Designing a nanobody against an Asp23/Gls24 family protein

The target was an Asp23/Gls24 family envelope stress response protein from Thermotogales, or possibly one domain of it: MGNITISDNVISEIAYRSICSVYGVEPDDKEFKKLRKNISVERTPEDNVIINVKLEAPYGENILEFSKNIMKTITENVSQMTEKVVEAVNVVVIGVSEREFNKNS

The starting binder was a nanobody of 119 residues: ELQLVESGGGLVQAGGSLTVSCAASGFTISDFNMGWSRQAPGKERELVAAILLFGNTKYADTVKGRFTISRDNAKNTLYLQMNSLKPEDTAMYYCAKLRGYDTLDGAYWGQGTQVTVSG

Backbone model:
Amino acid sequence: MGNITISDNVISEIAYRSICSVYGVEPDDKEFKKLRKNISVERTPEDNVIINVKLEAPYGENILEFSKNIMKTITENVSQMTEKVVEAVNVVVIGVSEREFNKNS
Amino acid sequence: ELQLVESGGGLVQAGGSLTVSCAASGFTISDFNMGWSRQAPGKERELVAAILLFGNTKYADTVKGRFTISRDNAKNTLYLQMNSLKPEDTAMYYCAKLRGYDTLDGAYWGQGTQVTVSG
């Protein structure tokens, strides 16, 4: 039996899809695809995962609550899919998006 | 146009079982966290079950072990199987497109289906 290695690209894709879900956008959204460039993955010596994300907060939302939701969702999905410890998800809010996202109201 | 249509509610005896369904259109349910919420008269809406992008599930403590959330991606349909029903489970049940997995903030939801547990 060989070994299974999970690449940073796989972890980044799980993170990307988690982010899309929180924003309410499909993963193939043309503008949102650019978010992939703002996701990076680091490994600790213990092979734990650190995920860094730069994003724009949705207009009219509480930035802290939105960011916590992003962090929780990424952590849950990466942990479940990879069985790795997610040591941190670091979110940098670099602006506020004027784009309307699907929600009641 | 996003649309969520719940069905399958009804009257059931305590201890019985019921499955409610939610047909989704205008989006692909497997691309989002999905869930079921409920609201009893005079109470706040509560999230009872969630299914995440890759199939992992979460449940409120009050329903854990009795309720099962599932989805059929080919039919774009979400399900909630409810077993060992109690009168306290009486509520309007809503299908939800979630923006997280443990909150209803910013969720999109349907019109609901009534579940009434007697006895």
């Amino acid at each position: 039996m060989g070994n299974i290695t999970i690449s940073d690209n796989v972890i980044s894709e799980i993170a990307y899809r988690s982010i899309c879900s929180v924003y309410g956008v499909e993963p193939d959204d043309k503008e949102f695809k650019k978010l992939r460039k703002n996701i990076s993955v680091e490994r600790t010596p213990e092979d734990n995962v650190i995920i860094n994300v730069k994003l724009e907060a949705p207009y009219g939302e509480n930035i802290l609550e939105f960011s916590k939701n992003i962090m929780k969702t990424i952590t849950e999905n990466v942990s479940q899919m990879t069985e790795k410890v997610v040591e941190a998800v670091n979110v940098v809010v670099i602006g506020v998006s004027e784009r309307e996202f699907n929600k009641n109201s | 146009e996003l649309q969520l249509v719940e069905s399958g509610g009804g009257l059931v005896q305590a201890g019985g079982s019921l499955t409610v369904s939610c047909a989704a259109s205008g989006f692909t349910i497997s691309d989002f966290n999905m869930g079921w919420s409920r609201q009893a008269p005079g109470k706040e809406r509560e999230l009872v079950a969630a299914i995440l992008l890759f199939g992992n599930t979460k449940y409120a403590d009050t329903v854990k072990g009795r309720f099962t959330i599932s989805r059929d991606n080919a039919k774009n349909t979400l399900y909630l199987q409810m077993n060992s029903l109690k009168p306290e489970d009486t509520a309007m049940y809503y299908c939800a497109k979630l923006r997280g997995y443990d909150t209803l903030d910013g969720a999109y939801w349907g019109q609901g289906t009534q579940v009434t547990v007697s006895g």

Positions were counted sequentially along each chain, with no antibody numbering scheme. Every structure and outcome here was a computed prediction, untested at the bench.

The site included a helical stretch of the target bearing I14, R17, S21 and V22, followed by a loop from G24 to P27. Another helical stretch presented N69, K72, T73, E76, N77, Q80 and M81, and further loops contributed E61, N102 and N104. Of the nanobody's three binding loops, CDR1 lay along target S21 and the loop after it, CDR2 spanned both helical stretches, and CDR3 reached from those helices toward the end of the target chain.

Each design was made from the best sequence so far, called the parent sequence, and compared with it.

Design 1. The substitution was Y to R at position 101, in CDR3, where the tyrosine had rested against target K72, T73 and E76. The design ranked far worse than the parent sequence. No reliable placement on the target emerged, so the arginine's contacts were unknown. A flexible, positive side chain was probably a poor replacement for a ring lying on a helix, especially beside the target's positive K72.

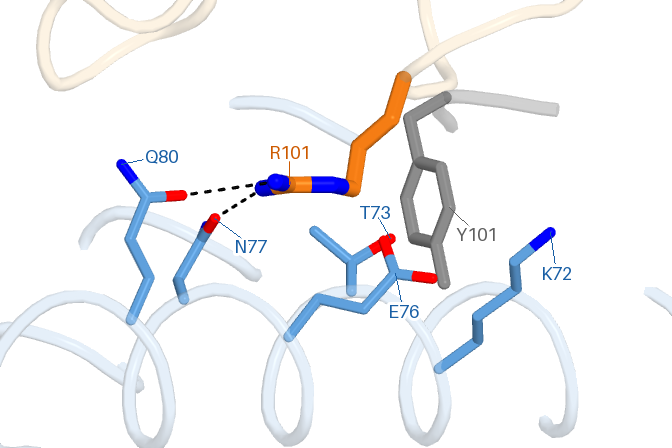
Y to R at binder position 101, with the old side chain in gray, the new one in orange, and target residues including K72, T73 and E76 in blue. Dashes in these pictures mark polar contacts in a single prediction; a bond that most other predictions lack is treated as absent in the text.

Design 2. CDR3 received two substitutions, R to K at position 99 and Y to L at position 108. The arginine had formed a salt bridge with target E61, touched V22 and hydrogen-bonded to its backbone, and lain near the like-charged K103, while its own backbone bonded to target N69. The tyrosine had touched target N104. Predicted binding was much weaker. The complex could not be modelled with confidence, and the loss could have come from either substitution or both.

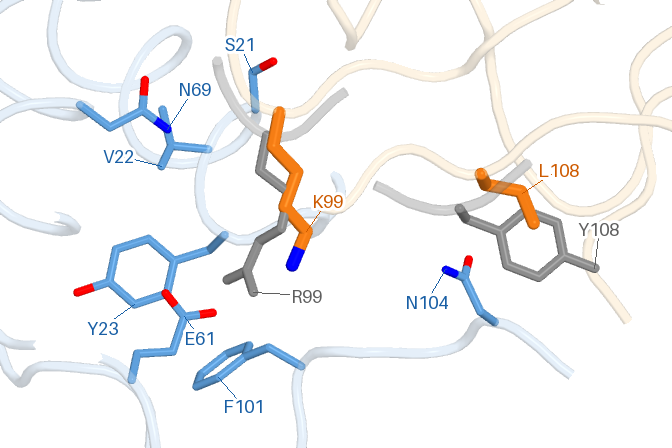
R to K at position 99 and Y to L at position 108, with target V22, E61, N69 and N104.

Design 3. This design combined F to H at position 32, in CDR1, with N to I at position 56, in CDR2. The phenylalanine had covered target S21, G24, V25 and E26, and the asparagine had hydrogen-bonded to target E76 and touched Q80. Together they were predicted to be very harmful. The binding geometry was left uncertain. A more polar ring or a lost hydrogen-bonding group might have been responsible, but this pair could not separate the two.

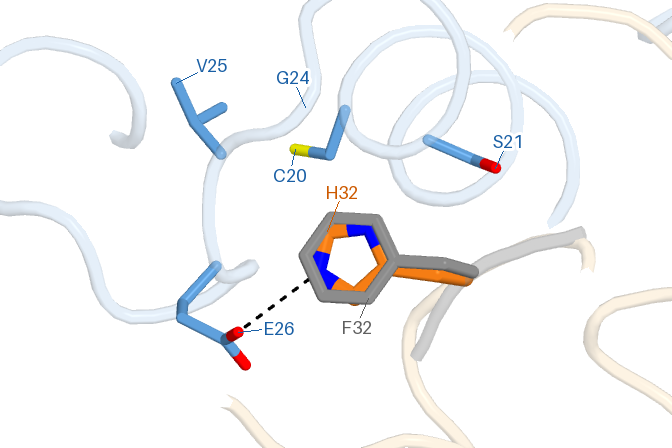
F to H at position 32, beside target S21, G24, V25 and E26.

Design 4. Next came N to Y at position 56, replacing the CDR2 amide that met target E76 and Q80. It ranked lower than the parent sequence. The tyrosine lay against target Q80 and hydrogen-bonded to its backbone, but the bond to E76 was gone. Binder L52, F54 and R99 also lost their packing against target E76, N77 and V22, respectively, suggesting that the larger side chain had shifted the fit elsewhere.

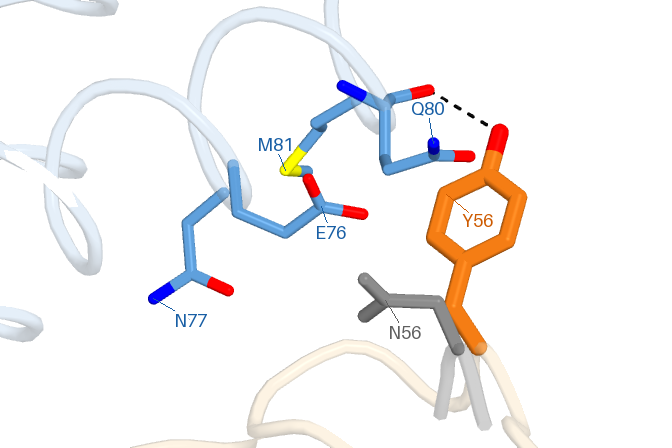
N to Y at position 56, with target E76, N77, Q80 and M81.

Design 5. In CDR1, F to Y at position 32 added a hydroxyl to the ring that covered target S21 and G24 through E26. The design ranked far lower. It yielded no dependable arrangement of the two chains. One plausible reading was that the ring sat too snugly against the target loop to accommodate an extra polar group.

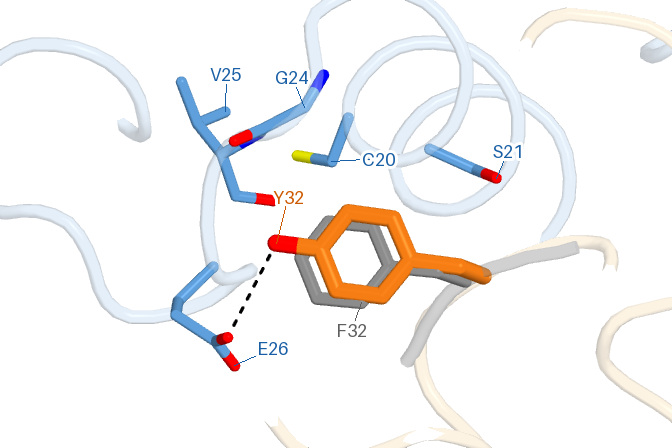
F to Y at position 32, near target S21 and G24 through E26.

Design 6. Here N to Y at position 56 was paired with R to Y at position 99. The asparagine had contacted target E76 and Q80, and the arginine target V22, E61 and N69. Predicted binding was weaker. Binder Y56 merely rested on target Q80. Binder Y99 touched target V22, G24, N102 and K103, kept the backbone bond to N69 and bonded to the backbone of N102, but lacked the E61 salt bridge and the hydrogen bond to V22. Elsewhere, binder Y101 gained backbone hydrogen bonds, while binder F32, N33 and K58 lost contacts. The new interactions apparently did not repay those given up.

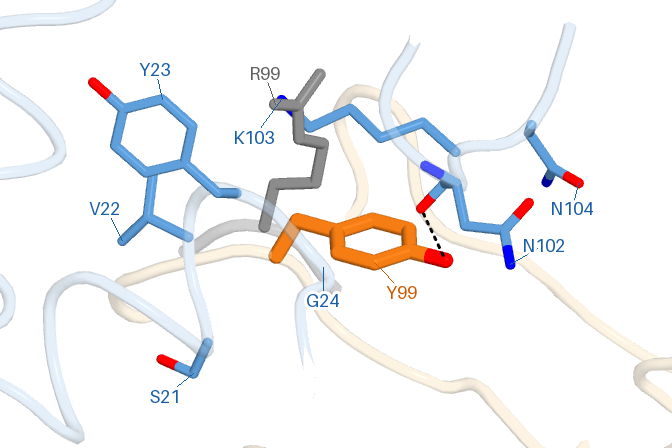
R to Y at position 99, among target V22, G24, N102 and K103.

Design 7. The substitution F to H at position 32 was now made alone, at the CDR1 ring that lay over target S21 and the adjoining loop. This was predicted to be very harmful, and the nanobody could not be placed with any certainty. The histidine was therefore enough to produce a loss like that of design 3. As with tyrosine, added polarity seemed a likely cause.

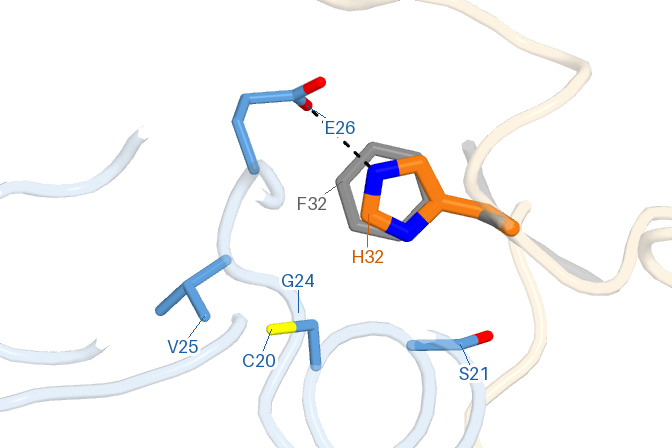
F to H at position 32, with target C20, S21 and G24 through E26.

Design 8. In CDR2, N to W at position 56 replaced the asparagine that bonded to target E76 and touched Q80. The design ranked worse. Tryptophan both touched and hydrogen-bonded to target Q80, but the E76 bond disappeared, as did the packing of binder L52 on target E76 and binder R99 on target V22. The resemblance to design 4 suggested that large rings here disturbed the wider interface.

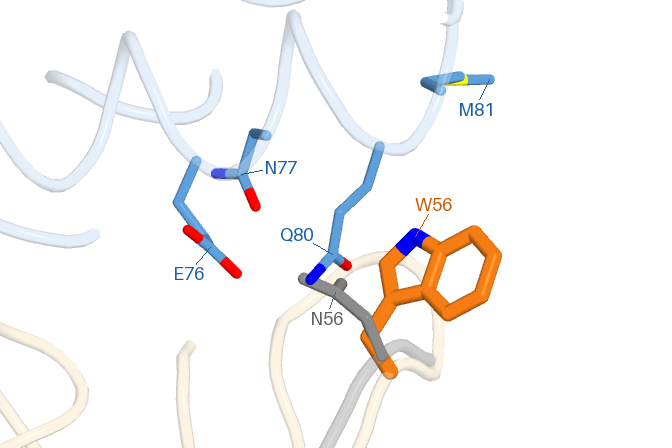
N to W at position 56, beside target E76, N77, Q80 and M81.

Design 9. The substitution was G to L at position 106, a CDR3 glycine that only grazed target N102 and K103. It was predicted to be harmless, ranking about level, and the parent sequence was retained. Leucine only brushed target E61 and K103, which may explain its small effect. Binder N33, L52 and N56 lost interactions with target S21 or E76, however, so lost contacts did not always mean a lower rank.

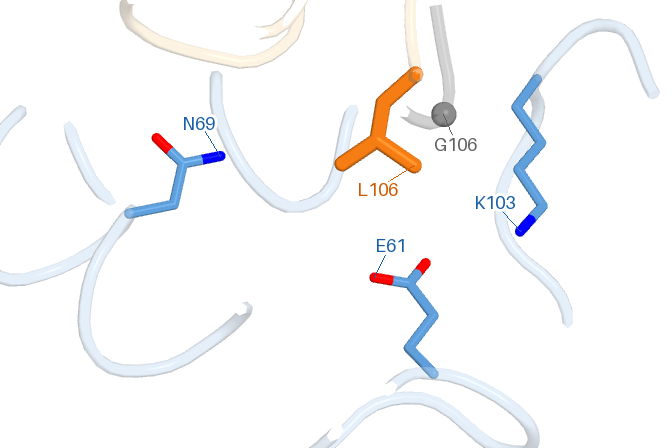
G to L at position 106, with target E61, N69 and K103.

Design 10. In CDR1, D to R at position 31 replaced an aspartate that touched target P27 and sat close to the negative E26. Predicted binding was stronger, and this design became the parent sequence. Arginine kept the contact with target P27 and formed a salt bridge with E26. The gain probably came from exchanging a repulsion between like charges for an attraction.

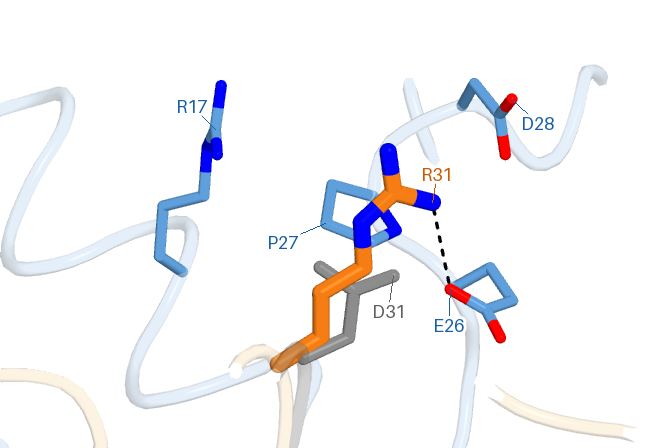
D to R at position 31, near target R17, E26, P27 and D28.

Design 11. With binder R31 carried forward, R to K at position 99 was made alone. The arginine had packed against target V22, bonded to its backbone and paired with E61. The design ranked far worse. Its contacts could not be read reliably, but positive charge alone was evidently insufficient. Since tyrosine here had at least allowed a defined complex, a broad, flat group may have mattered, with arginine also supplying charge and several hydrogen-bond donors. Lysine could thus have accounted for the outcome of design 2.

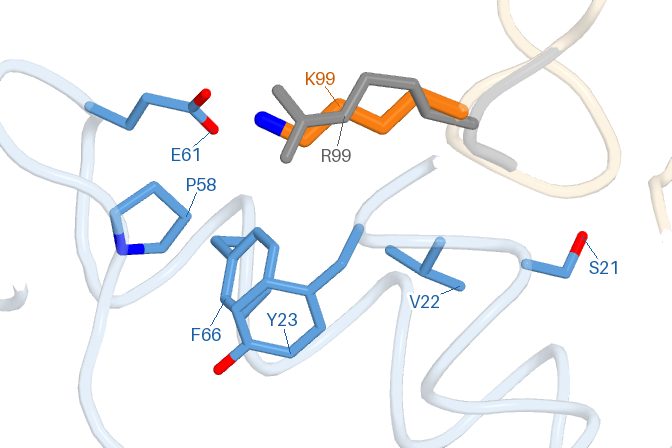
R to K at position 99, overlaid on the parent's pose, with target V22, Y23, E61 and F66.

Design 12. The substitution K to A at position 58 shortened a CDR2 lysine that leaned on target E76 and formed a salt bridge with it. This was predicted to be harmful. Alanine made no consistent contact with the target, and binder R31 now lay near the like-charged target R17. The missing salt bridge was the simplest explanation, though that repulsion may have contributed.

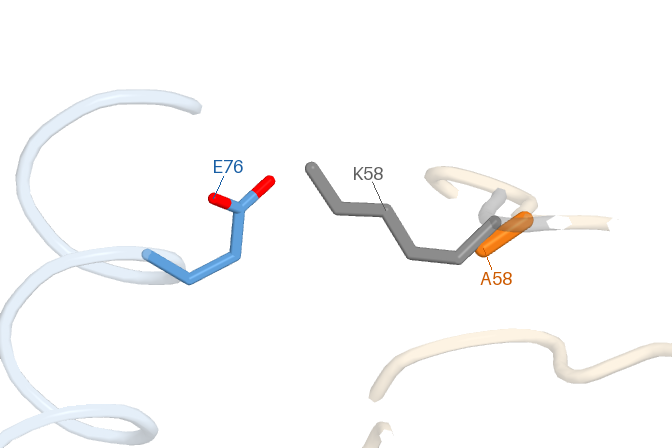
K to A at position 58, with target E76.

Design 13. Neighbouring CDR3 residues changed together, Y to W at position 101 and D to T at position 102. The tyrosine had lain across target K72, T73 and E76, and the aspartate had formed a salt bridge with K72. The pair ranked far lower than the parent sequence, and no trustworthy complex resulted. The bulkier ring, the loss of negative charge or both could have been responsible.

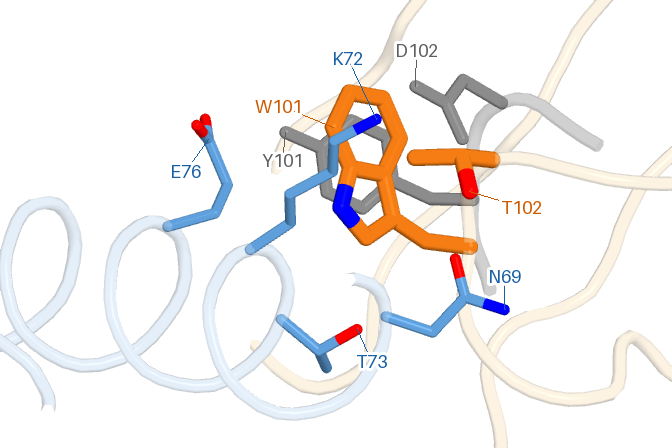
Y to W at position 101 and D to T at position 102, overlaid on the parent's pose, with target K72, T73 and E76.

Design 14. This design joined R to Y at position 99 with Y to L at position 101. The arginine had engaged target V22 and E61, and the tyrosine target K72, T73 and E76. Predicted binding was weaker. Leucine preserved the contacts at position 101, whereas binder Y99 touched target G24 and made a backbone bond to N69, leaving V22 and E61 behind. Binder N33 and L53 also lost interactions with target S21. The contacts pointed toward position 99, although neither substitution was isolated.

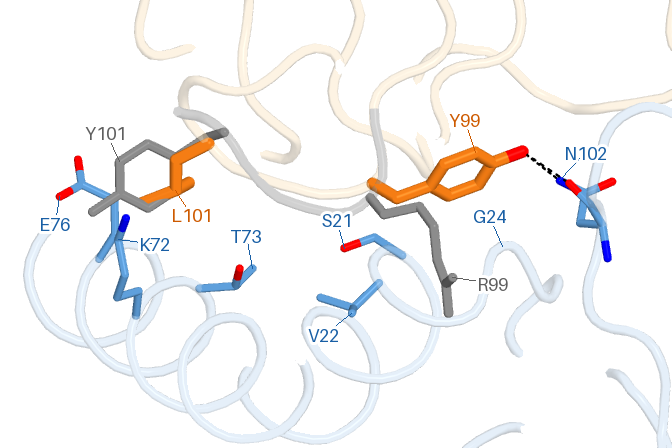
R to Y at position 99 and Y to L at position 101, with target V22, G24, K72, T73 and E76.

Design 15. CDR1 received R to W at position 31 and F to V at position 32. The arginine had paired with target E26 and touched P27, and the phenylalanine had covered target S21 and G24 through E26. The combination was predicted to be very harmful. The nanobody's position was too uncertain to describe. Valine may have been too small to replace the ring, but the simultaneous removal of a salt bridge left the cause open.

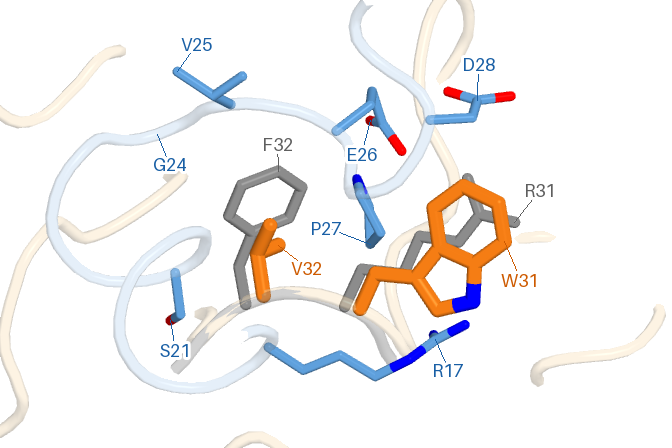
R to W at position 31 and F to V at position 32, beside target S21 and G24 through D28.

Design 16. CDR1 received R to H at position 31 and N to V at position 33. The arginine had paired with target E26 and touched P27, and the asparagine's backbone had hydrogen-bonded to target S21. The design ranked far higher and became the parent sequence. Histidine hydrogen-bonded to target E26 and still touched P27, while valine kept the backbone bond to S21. Binder R99 regained a backbone bond to target N69, though binder N56 lost its hydrogen bond to target E76 and binder K58 its packing there. These contacts did not readily explain so large a gain. Valine's branched side chain may have steadied the backbone, or histidine may have fitted better, but neither could be credited alone.

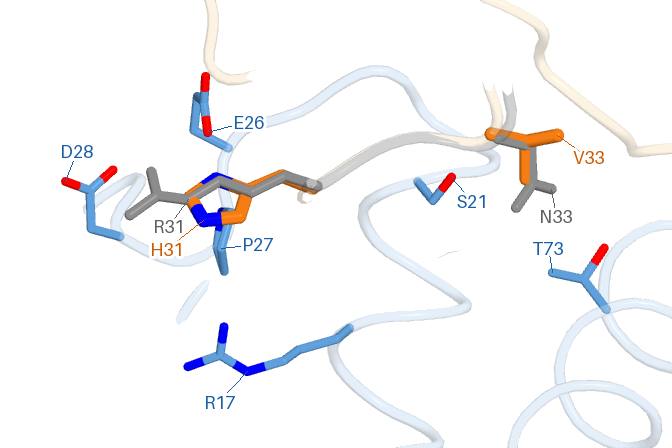
R to H at position 31 and N to V at position 33, with target R17, S21, E26 and P27.

The best overall was design 16, which ranked far better than the start and had a confidently predicted interface. Its net substitutions were D to H at position 31 and N to V at position 33.

Its sequence was: ELQLVESGGGLVQAGGSLTVSCAASGFTISHFVMGWSRQAPGKERELVAAILLFGNTKYADTVKGRFTISRDNAKNTLYLQMNSLKPEDTAMYYCAKLRGYDTLDGAYWGQGTQVTVSG

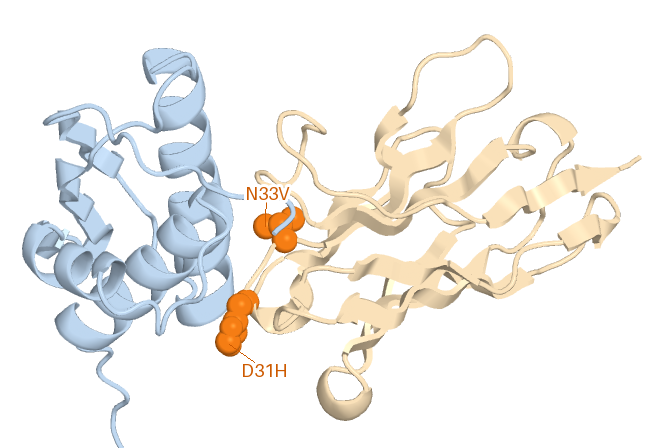
The whole final complex, with the target in pale blue, the binder in pale orange and the side chains that differ from the start as orange spheres.

For this target, the predictions favored an interface carried by binder F32, R99 and Y101: a nonpolar ring over target S21 and the following loop, an arginine reaching target E61 and the backbone of V22, and a tyrosine against target K72 and E76. They also favored a partner for target E26 at position 31, best seen as histidine together with valine at 33, a lysine at 58 opposite target E76, and a compact asparagine at 56. Binder L52, L53 and F54 supplied hydrophobic packing but were never varied, and binder D102, paired with target K72, was never changed alone.

The predictions disfavored an acid at binder position 31, more polar rings at 32, bulky aromatics at 56, alanine at 58, lysine at 99 and arginine at 101. Even conservative-looking exchanges at 32 and 99 were predicted to be very costly, whereas the gains came in designs that changed the neighbours of binder F32 and left its ring in place.